# A nanobody against a bacterial XRE family transcriptional regulator

This site asks a binder to cover a small hydrophobic patch while satisfying the polar groups around it. Alanine and leucine side chains offer modest surfaces for packing, and beside them lie exposed backbone, arginines and aspartates, all costly to strip of water without supplying a partner. The target is a bacterial XRE family transcriptional regulator, possibly a single domain of it, and the binder is a nanobody (VHH).

Target sequence: MSEAPSPVKAARGRAGLRQADLAAAVGVSRQTVVSMERGDYAPSVHLAIRIARALDSSVEELFPLPEEQ

Starting nanobody: QVQLVESGGGLVQAGDSLRVSCAGSGFDFSRHSMGWFRQAPGKEREFVASINRNGIEFYADSVRGRFTISRDNAESMMYLQMNSLKPEDTAVYYCAAPPRGVPSFRNAELIQYWGQGTQVTVSS

All structures and binding effects here are computed estimates that experiments would have to confirm. Residues are numbered sequentially along each chain, without an antibody numbering scheme.

In the starting model, the nanobody's CDR2 lies against the target's helical R53 and A54 and the loop residue D56, and reaches across to L17 and A25. CDR3 touches the target's L55, D56 and D21, while the binder's framework residue D61 pairs with target R18. Replacements always refer to the binder, and each variant is compared with its parent, the best design up to that point.

## CDR2 against the helix

For I56V, predicted binding to the target is higher. The binder's isoleucine packs against target R53 and A54, and valine keeps those contacts with one carbon fewer. The smaller branched side chain may sit more comfortably against the helix, but the unchanged contacts do not explain the gain. I56V is carried forward in the new parent.

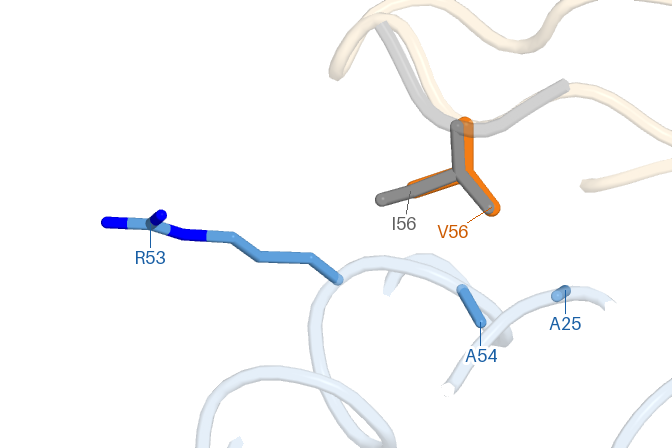
I56V beside target A25, R53 and A54, with the old side chain gray, the new one orange and target residues blue, as in all close-ups. In every panel, a dashed line is a polar contact in that particular model; the discussion ignores those that don't recur across predictions.

## The surface around target L17

The predicted affinity conferred by F58Y+R106K trails that of the parent. In CDR2, tyrosine keeps the phenylalanine's packing on target L17, A25 and A54 and adds a hydrogen bond to the A54 backbone. In CDR3, lysine gives up the arginine's salt bridge with target D21 and rests on G16, while the binder's S104 gains contact with target A15. Either the cost of burying a hydroxyl or the rearranged CDR3 contacts could outweigh the new hydrogen bond.

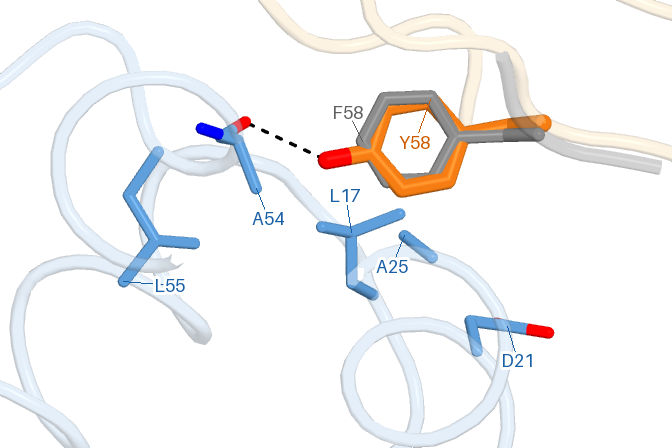
F58Y with target L17, D21, A25, A54 and L55.

After P103Y+S104G, the modelled affinity for the target is lower. In the parent, these CDR3 residues pack on the target, P103 against A15 and D56 and S104 against L17. Tyrosine retains only D56, and glycine merely grazes A15 and G16. Trading a rigid proline away while introducing a flexible glycine may loosen the loop as well as thin its packing.

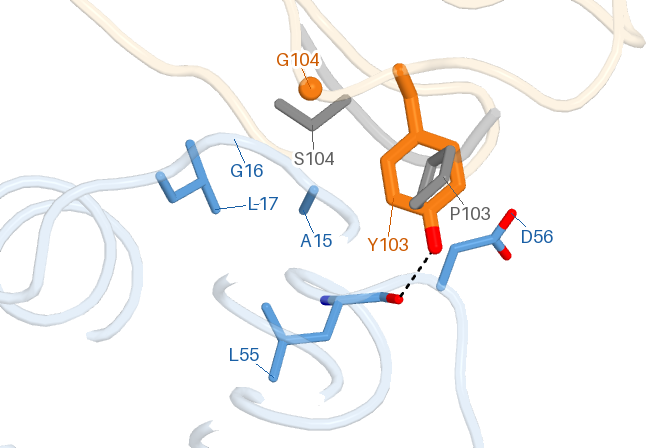
P103Y+S104G with target A15, G16, L17, L55 and D56.

## CDR2 and its polar partners

Bearing R53K+Y59N, the binder is predicted to bind the target less strongly. Lysine at binder position 53 preserves both the packing and the salt bridge with target D56. Nearby in CDR2, Y59 only brushes target D21, and asparagine makes no lasting contact. These small differences hardly explain the loss; arginine's broader hydrogen-bonding group or tyrosine's support of the loop might matter.

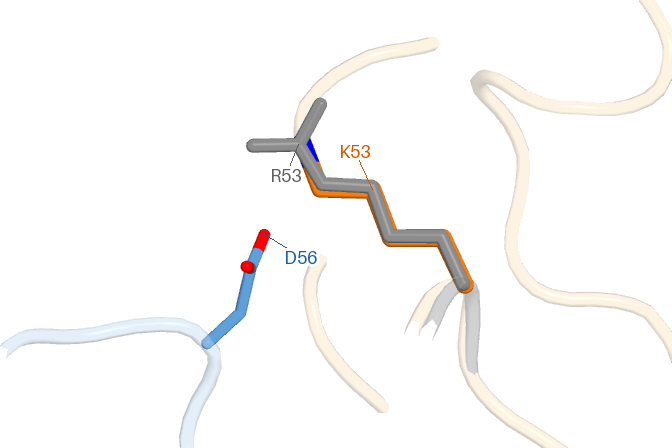
R53K beside target D56.

Predicted binding with N52G+R106D worsens sharply. The variant has no reliable modelled pose, so only the parent's contacts can guide an explanation. The binder's N52 hydrogen-bonds to the backbone of target R53 and A54, which glycine has no side chain to do. Aspartate at 106 would also put a negative charge near target D21, and either change could be responsible.

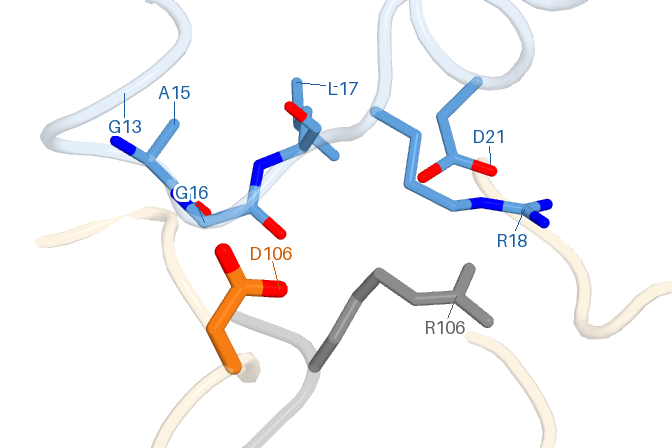
R106D, laid onto the parent's pose, with target G13, A15, G16, L17, R18 and D21.

For N54E+E57I, computed binding is far lower, and the binder's placement is uncertain. In the parent, N54 packs on target R53 and hydrogen-bonds to its backbone and to D56. Glutamate cannot donate those hydrogen bonds and would bring like charge toward D56. The binder's E57 has only a glancing contact with target A25, making position 54 the likelier cause, though the pair does not isolate it.

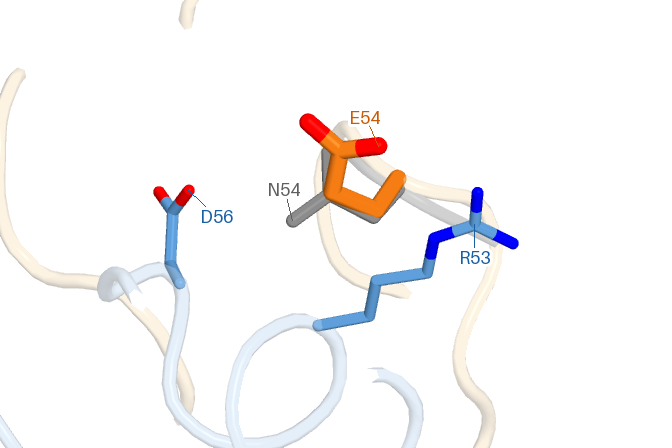
N54E beside target R53 and D56.

## The hydrophobic patch and its rim

The expected affinity conferred by F58M+P103A falls far short of the parent's. Methionine still touches target L17 but exchanges A25 and A54 for D21. Alanine at 103 leaves target D56, packs on L17 and forms a backbone-to-backbone hydrogen bond with A15. A flexible chain seems a poor substitute for a ring that spans the patch, although the loss of proline may contribute too.

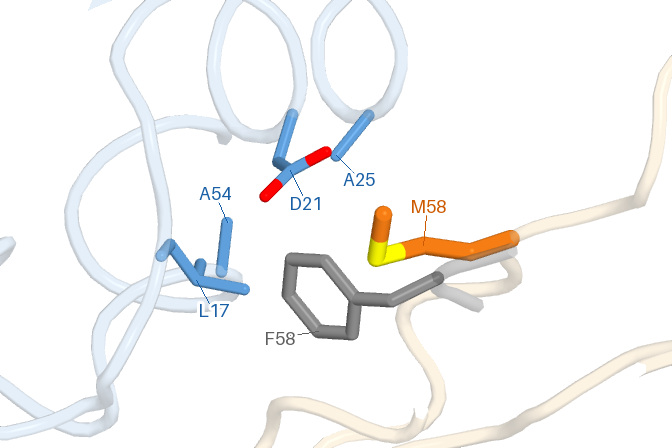
F58M with target L17, D21, A25 and A54.

After N54Y+F58R, the predicted affinity is much lower, with no dependable pose. Tyrosine puts a bulky ring where the binder's small amide bonds to the target's R53 backbone and D56. Arginine brings a charge to the nonpolar surface of target L17, A25 and A54. Both are plausible mismatches, and their shares cannot be separated.

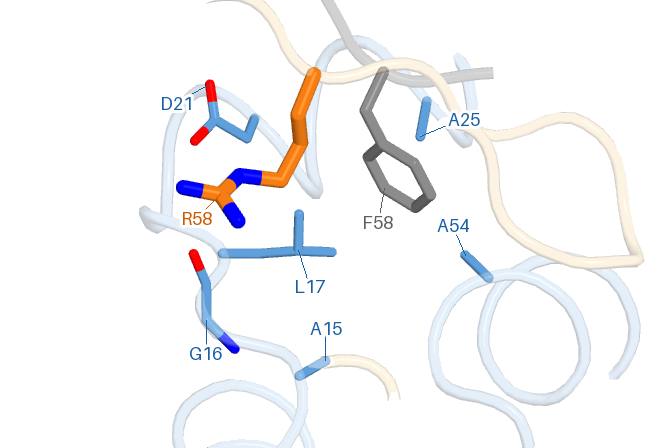
F58R with target A15, G16, L17, D21, A25 and A54.

Bearing R53W+R106H, the binder is expected to bind far more weakly, and its position on the target is unresolved. The parent's arginines form salt bridges on opposite sides of the patch, R53 with target D56 and R106 with target D21. Tryptophan is uncharged and histidine mostly so. Lost charge pairing and poorly fitting rings are both possible causes.

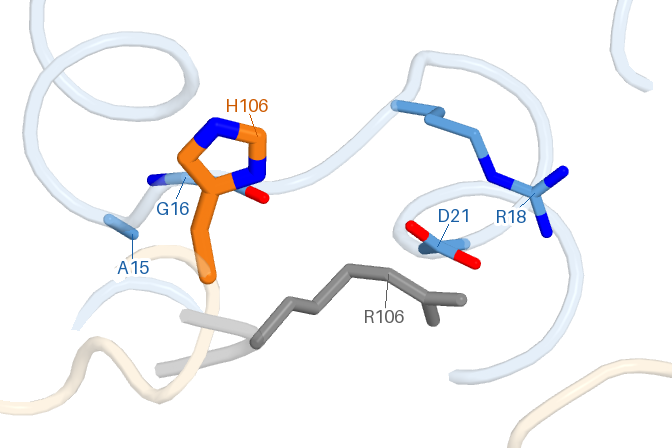
R106H, laid onto the parent's pose, with target A15, G16, R18 and D21.

Modelled binding with P103Y alone worsens greatly. Tyrosine keeps the proline's packing on target A15 and D56 and even adds a hydrogen bond to D56. Elsewhere, however, binder R53 stops packing on target D56, and binder R106 stops packing on target D21. The large ring appears to gain a local bond at the expense of the wider fit. The milder loss with P103Y+S104G suggests that a neighboring glycine may relieve some strain.

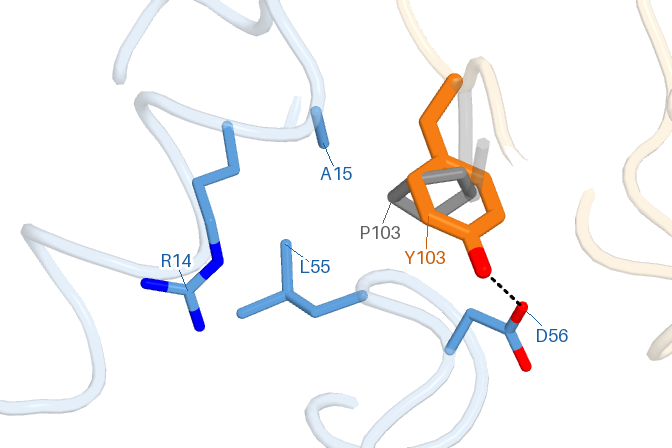
P103Y with target R14, A15, L55 and D56.

## Individual side chains of CDR2

For N54S, predicted binding is lower. Serine still packs on target R53 but loses the hydrogen bonds to its backbone and to D56, and the binder's R53 no longer packs on D56. This single replacement suggests that polarity is not enough here: asparagine's reach and amide geometry seem to matter.

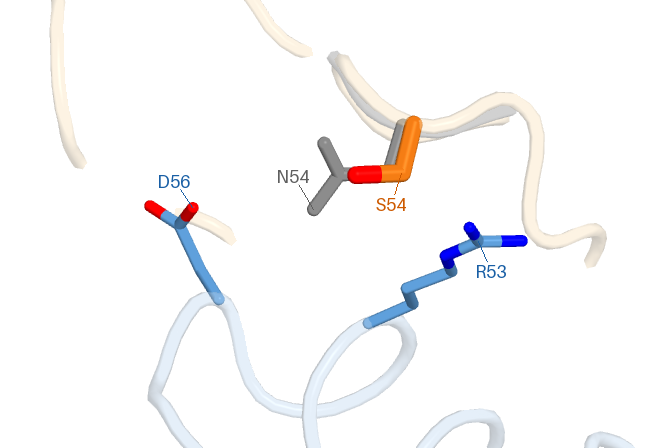
N54S beside target R53 and D56.

The computed affinity conferred by F58D trails the parent's by a wide margin, and no credible pose emerges. Aspartate removes the ring covering target L17, A25 and A54 and would set a carboxylate against a nonpolar surface, near target D21. With no accompanying replacement, this is the clearest evidence that position 58 is central to the modelled interface.

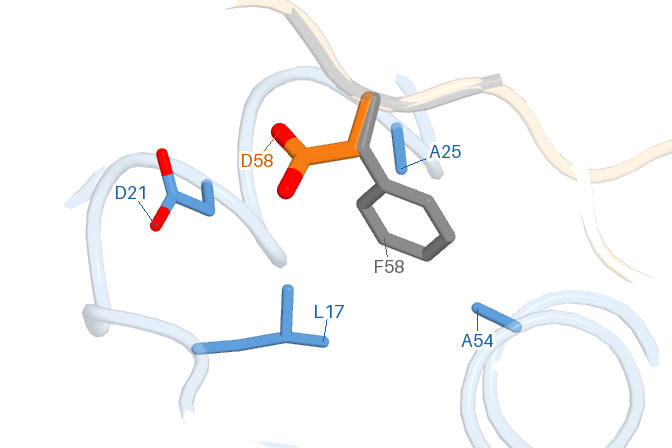
F58D, laid onto the parent's pose, with target L17, D21, A25 and A54.

After R53L+N54G, the expected affinity is far lower and the binding arrangement is unclear. Leucine cannot form the salt bridge with target D56, and glycine cannot supply the side-chain hydrogen bonds to D56 or the target's R53 backbone. Together they probably leave the target's aspartate without its CDR2 partners.

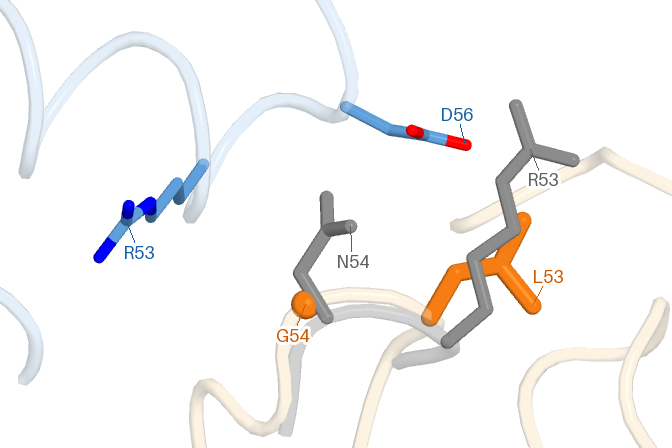
R53L+N54G, laid onto the parent's pose, beside target R53 and D56.

## CDR3 and CDR2 at the edges of the patch

Bearing F105V+R106L, the binder is predicted to bind with about the same strength. Its F105 only skims target A15, and valine has no steady contact. Leucine at 106 forfeits the salt bridge with target D21 but packs on L17 and removes a positive charge from beside target R18. These effects may cancel, which suggests that this salt bridge is replaceable and need not explain the earlier losses involving position 106. The parent is retained.

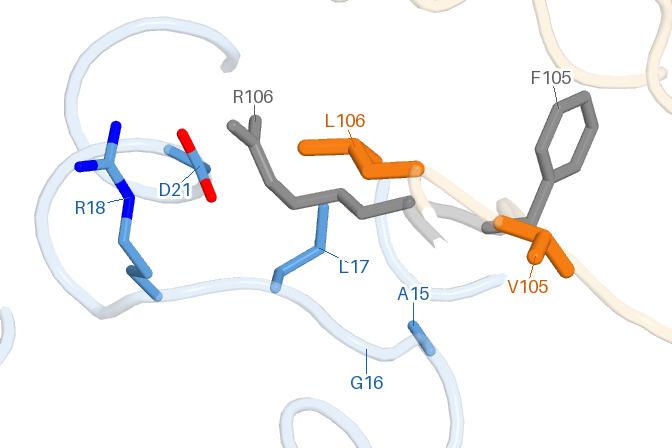
F105V+R106L with target A15, G16, L17, R18 and D21.

Predicted binding with N52Q+N54I worsens steeply, leaving no trustworthy pose. Both of the binder's asparagines normally bond to the target backbone at the helix end. Glutamine keeps an amide but may overshoot, while isoleucine has no polar side-chain group. The result fits a need for precisely placed amides, without isolating position 52.

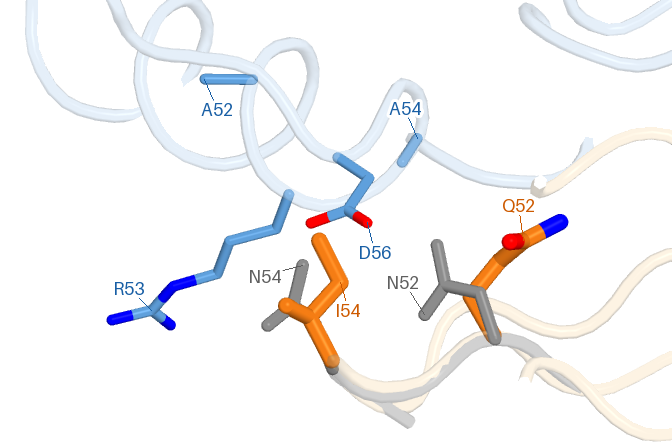
N52Q+N54I, laid onto the parent's pose, with target A52, R53, A54 and D56.

For S104A+N107L, predicted binding is higher. Alanine keeps the serine's packing on target L17 without the hydroxyl, which may suit that nonpolar neighbor better. The binder's N107 has no steady target contact, and leucine only just reaches target G16. The contacts change too little to settle the cause, and neither replacement can take sole credit. Both are carried forward.

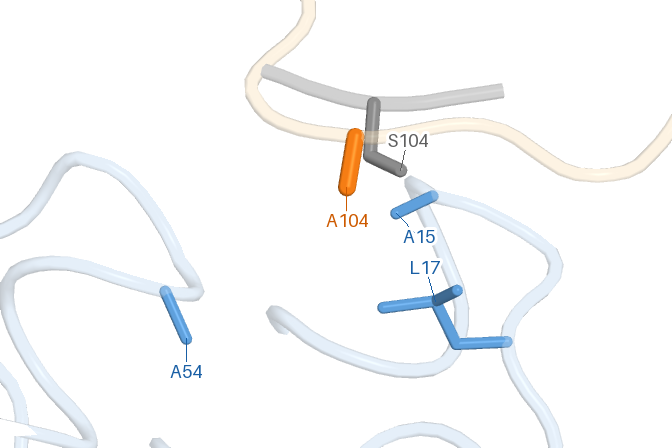
S104A with target A15, L17 and A54.

## The whole interface

The best design overall carries I56V+S104A+N107L. It is predicted to bind far more strongly than the starting nanobody, and its modelled interface is moderately certain.

Final nanobody: QVQLVESGGGLVQAGDSLRVSCAGSGFDFSRHSMGWFRQAPGKEREFVASINRNGVEFYADSVRGRFTISRDNAESMMYLQMNSLKPEDTAVYYCAAPPRGVPAFRLAELIQYWGQGTQVTVSS

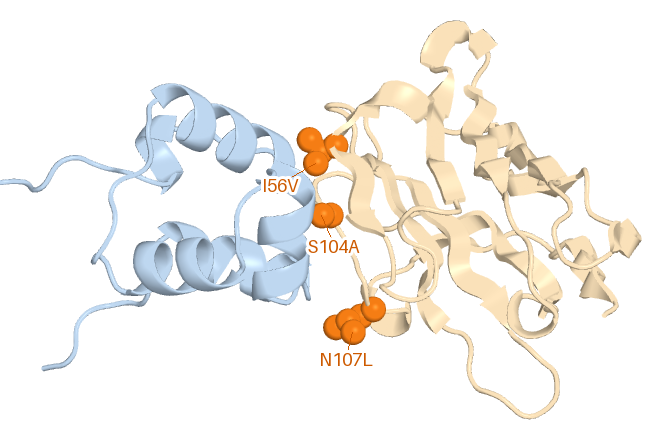
The final complex, with the target pale blue, the binder pale orange and side chains that differ from the start as orange spheres.

The predictions favor a binder anchored through CDR2. They support phenylalanine at 58 over target L17, A25 and A54, compact valine at 56 against the helix, and asparagine at 54 bonding to the target's R53 backbone and D56. Asparagine at 52 for the target backbone and arginine at 53 for target D56 also look worth keeping, although both were only replaced in pairs. Framework D61 retains its salt bridge with target R18 but is untested.

In CDR3, the predictions favor proline at 103 and the combination of alanine at 104 with leucine at 107. Position 106 appears more flexible, accepting arginine toward target D21 or, alongside F105V, leucine toward target L17. They disfavor charge at 58, a bulky ring at 103 and loss of the amide at 54, and an added hydrogen bond does not appear to pay when the surrounding contacts are disturbed.